Interviewer: The starting design is an 81-residue minibinder: DDEELLELVKNVRKAYDELNGDDDDDEDDPILFAGAFIKLFLILFGDDDDDDDDEVKQFIKVAAKMFGNSKVVKIAIKILN

Its target is a Phytophthora DDE Tnp4 domain-containing protein: MELGTLCMLFGVPPSTLARTLKREEEALSKALINFRPTRILWPSPTRQVELAKLIQEREPLLEYTFGFTDGKNFKVQQPSNADLQNAMYNGWLHSVFVTGTICFAADGCIIWCKHNCPGSWNDSDTSLGFRNRLLDPKYCPDPRKNVVSDSAFPCSTEMTGRILTPLKDGDLERLTPSVRSSARTLYNAITSVRQAAEWGMGSVQKVYSRLNLPLPYDPELRGLRLNNLFRMANYRVRTVGISQIRTTFSGEMEVPTHLY

How does the binder sit?

Designer: Its first two helices lie against the target helix bearing Thr20, Glu24 and Leu28, while an acidic loop meets target Lys206, Arg210 and Arg236. All structures and binding outcomes here are computed, not measured.

Interviewer: What does the candidate E7L+Y16T+L44Q do?

Designer: Binder Glu7 grazes target Phe35, Tyr16 rests on target Thr20, Arg23 and Glu24, and Leu44 meets target Leu229. Computed binding drops sharply. No reliable pose emerges; a polar side chain facing Leu229 may contribute.

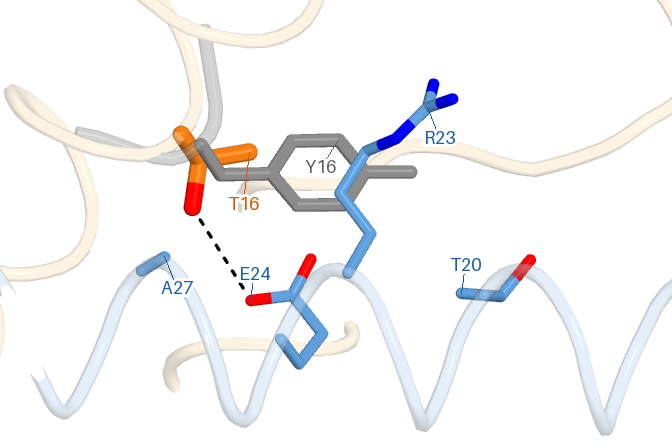
Y16T beside target Thr20, Arg23 and Glu24, with the old side chain gray, the new orange and the target blue. Dashes in these pictures mark polar contacts in a single prediction; some don't hold up in repeat predictions, and the text doesn't count them.

Interviewer: And Y16D+F37Y+L44S?

Designer: Tyr16 and Leu44 change alongside binder Phe37, which has a backbone hydrogen bond with target Glu24. This is predicted to impair binding severely. The placement is uncertain, though losing hydrophobic Leu44 is again a suspect.

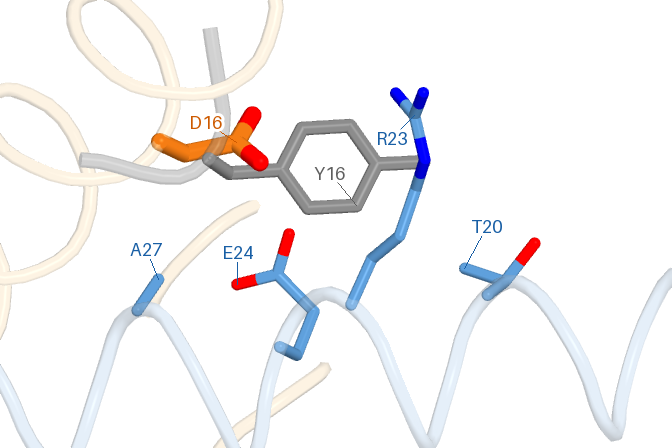
Y16D near target Thr20, Arg23 and Glu24.

Interviewer: What about A15R+Y16L+A36V?

Designer: Besides Tyr16, this replaces Ala15, against target Ala27 and Lys30, and Ala36, against target Thr20 and Leu21. Computed binding goes far down. There is no dependable pose; larger side chains may crowd the alanine sites.

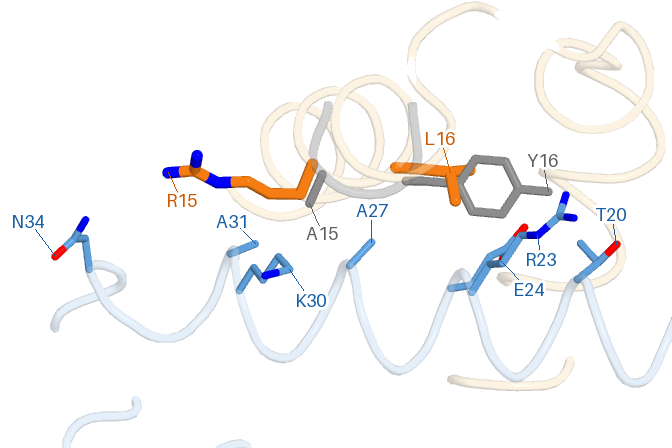
Y16L and A15R near target Arg23, Ala27 and Lys30.

Interviewer: How does E55R+K78F fare?

Designer: Binder Glu55 forms a salt bridge with target Arg236, and Lys78 skims target Met1. Computed binding holds steady. Arg55 hydrogen-bonds to target Thr239, perhaps offsetting the lost bridge, while Phe78 brushes target Leu9.

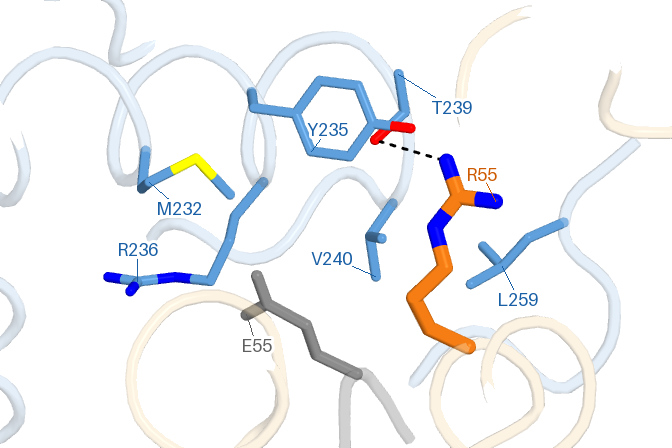
E55R near target Arg236 and Thr239.

Interviewer: And L8K+F37R?

Designer: Binder Leu8 lies against target Phe35, and Phe37 has its backbone bond with target Glu24. Computed binding falls steeply. No convincing complex forms, possibly because both new charges are costly to bury.

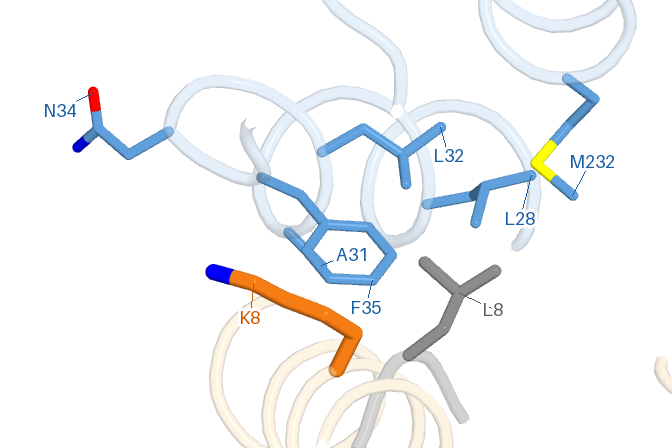
L8K near target Leu28, Phe35 and Met232.

Interviewer: What happens with E27Q+I43V+D48I?

Designer: Binder Glu27 has no stable contact, Ile43 grazes target Arg210, and Asp48 pairs with that arginine. Predicted binding is essentially unchanged. Gln27 stays free, Val43 still grazes and Ile48 loses the salt bridge, suggesting it is dispensable.

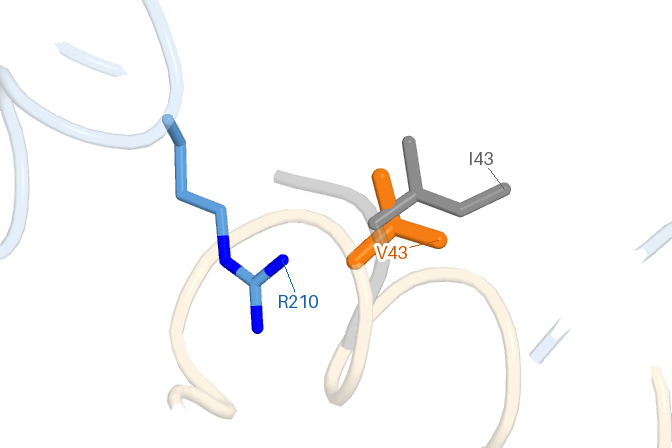
I43V beside target Arg210.

Interviewer: And Y16D+F45L+D52K?

Designer: Along with Tyr16, this replaces Phe45, against target Met232, and Asp52, paired with target Arg236. Computed binding goes down. Asp16 bridges to target Arg23 but sits near like-charged Glu24, while Leu45 and Lys52 lose contact. Reversing a charge beside a basic patch may hurt.

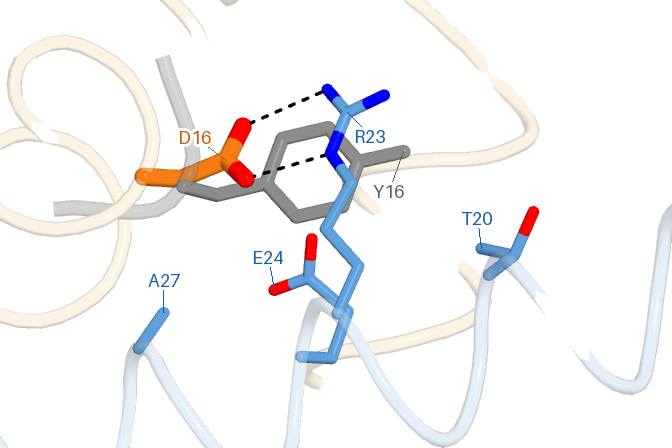
Y16D beside target Arg23 and Glu24.

Interviewer: What about E4L+F33R+F45L?

Designer: Binder Glu4 skims a target patch including Phe35, Pro37 and Tyr235; Phe33 and Phe45 meet target Glu24 and Met232, respectively. The candidate is predicted to improve binding and replaces the starting design as the template for further substitutions. Leu4 settles on target Pro37, Arg33 brushes target Thr20 and Glu24, and Leu45 gains a backbone hydrogen bond with target Arg236. Leucine plausibly suits the nonpolar proline, but no substitution is isolated.

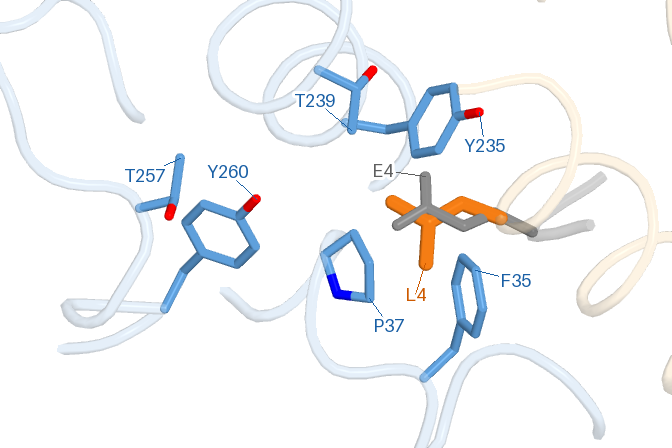
E4L near target Phe35, Pro37 and Tyr235.

Interviewer: How does L4Q+Y16F+E27D compare?

Designer: In this template, Leu4 meets target Pro37, Tyr16 covers target Arg23, Glu24 and Ala27, and Glu27 now engages target Arg19, Thr20 and Arg23. Computed binding declines. Gln4 and Phe16 keep those partners, but Asp27 loses its own, perhaps being too short to reach.

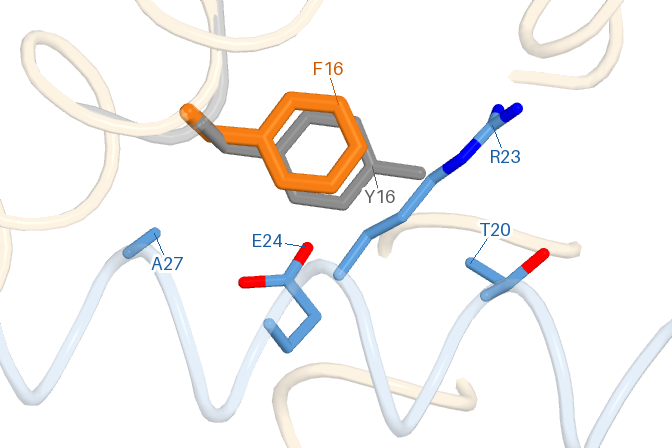
Y16F near target Arg23, Glu24 and Ala27.

Interviewer: And L32I+N81S?

Designer: Binder Leu32 touches target Val12, Thr16, Leu17 and Thr20; Asn81 has no lasting partner. Computed binding stays level. Ile32 keeps all but Leu17 and Ser81 remains free, so a similar hydrophobic side chain seems tolerated at 32.

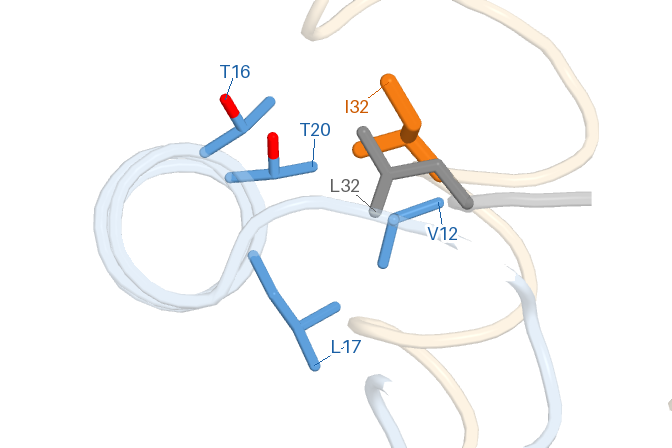
L32I among target Val12, Thr16, Leu17 and Thr20.

Interviewer: What does Y16D+L42I+E55I do?

Designer: Binder Tyr16 sits as before, Leu42 lacks a steady contact, and Glu55 meets target Arg236 and Val240. Computed binding goes up, making this the template. Ile55 lies against target Tyr235 and Val240, Ile42 stays uninvolved, and binder Arg13 gains a salt bridge with target Glu24. The new packing and bridge may outweigh Asp16's repulsion from that glutamate. Tyr16 is evidently not essential.

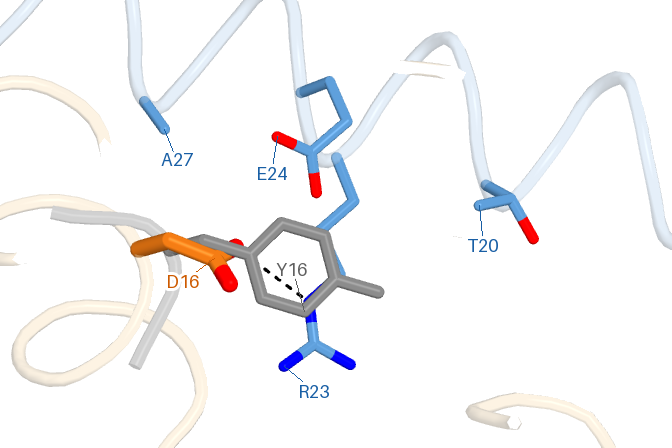
Y16D near target Arg23, Glu24 and Ala27.

Interviewer: And A15Y+L32E+I43L?

Designer: Binder Ala15 faces target Ala27 and Lys30, Leu32 meets target Phe10, Val12 and Thr20, and Ile43 touches target Arg210 and Leu211. A large loss of binding is predicted. Tyr15 adds target Ala31, Leu43 makes only glancing contacts, and Glu32 touches target Val12 and Thr16 but leaves Phe10. Charge on that hydrophobic patch is one likely cost.

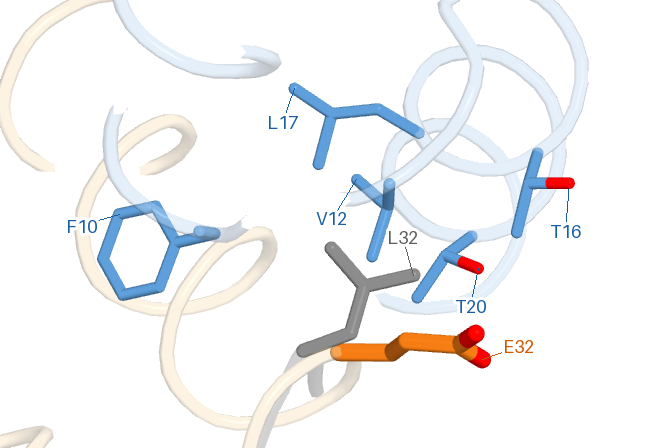
L32E near target Phe10, Val12 and Thr16.

Interviewer: What about R13L+L40K?

Designer: Binder Arg13 pairs with target Glu24, and Leu40 rests on target Glu24, Glu25 and Leu28. Computed binding plunges. Leu13 loses the bridge; Lys40 pairs with target Glu25 but leaves Leu28 and approaches positive target Arg225. The new bridge apparently cannot repay those costs.

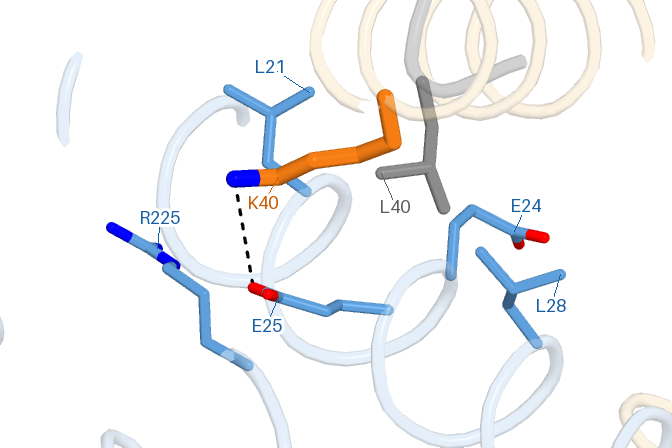
L40K near target Glu25, Leu28 and Arg225.

Interviewer: How does N11K+K39Y fare?

Designer: Binder Asn11 brushes target Ala31 and Phe35; Lys39 touches target Leu6 and hydrogen-bonds to the backbone of target Met1. The pair is predicted to improve binding and joins the template. Lys11 rests more fully on both partners, while Tyr39 keeps its contacts and adds target Leu3 and Leu21. Either may help by covering nonpolar surface.

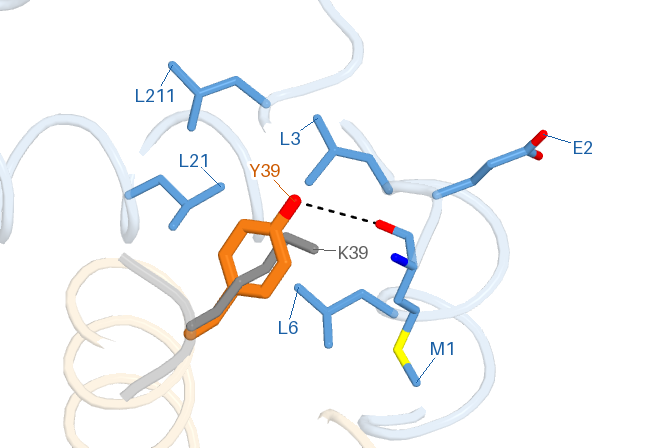
K39Y among target Met1, Leu3, Leu6 and Leu21.

Interviewer: And L45G+I79L?

Designer: Binder Leu45 lies on target Met232 and Tyr235, and Ile79 on target Met1 and Leu6. Computed binding decreases. Leu79 keeps its partners, while Gly45 retains only the backbone bond with target Arg236. Lost packing or a floppier helix could be responsible.

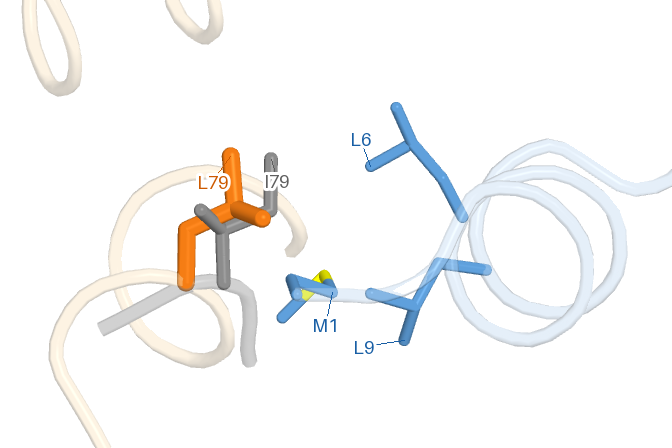
I79L near target Met1, Leu6 and Leu9.

Interviewer: What about F41Y+I79F?

Designer: Binder Phe41 touches target Leu28, and Ile79 sits as before. This candidate is predicted to impair binding. Phe79 keeps the same partners, but Tyr41 loses contact, perhaps because its hydroxyl suits the nonpolar site poorly.

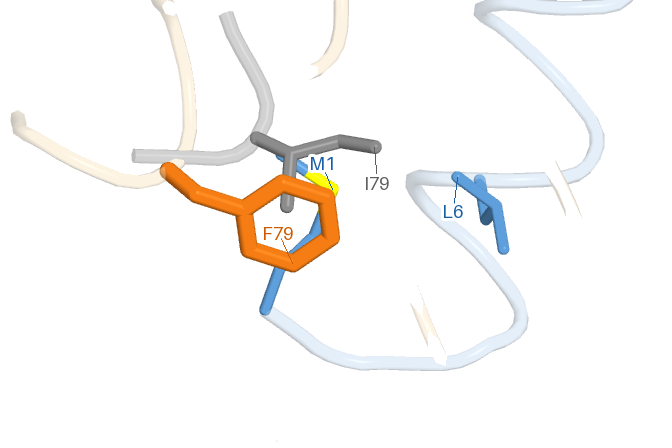
I79F beside target Met1 and Leu6.

Interviewer: Which design comes out best overall?

Designer: The template carrying E4L+N11K+Y16D+F33R+K39Y+L42I+L45's earlier change, F45L, and E55I has a confidently modelled interface and is predicted to bind far better than the start: DDELLLELVKKVRKADDELNGDDDDDEDDPILRAGAFIYLFIILLGDDDDDDDDIVKQFIKVAAKMFGNSKVVKIAIKILN

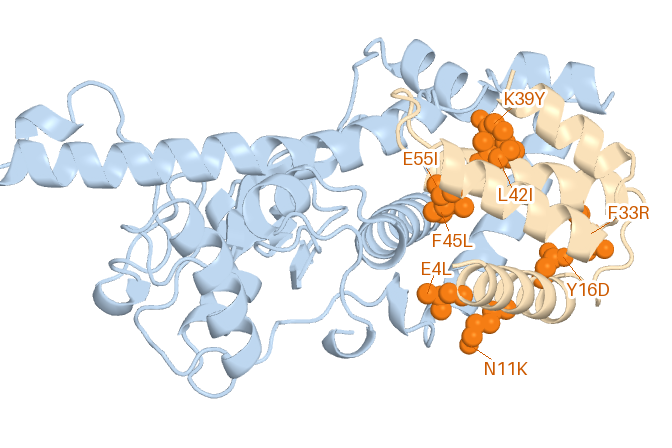
The final complex, with the target pale blue, the binder pale orange and the substituted side chains as orange spheres.

Interviewer: What does this target want from a binder?

Designer: The predictions favor a hydrophobic center, though grouped substitutions leave individual roles uncertain. That means binder Leu8 on target Phe35, leucine or isoleucine at 32 by target Val12, Leu40 and Phe41 on target Leu28, and Leu44 and Leu45 around target Met232. Alanine appears to suit binder positions 15 and 36.

Around that center, they favor nonpolar side chains at binder positions 4 and 55, a long one at 11, a tyrosine at 39 that both packs and hydrogen-bonds, Arg13 opposite target Glu24, and an acidic loop facing the target's basic patch. They argue against charge at 8, 32 or 40, polar groups at 41 or 44, and glycine at 45.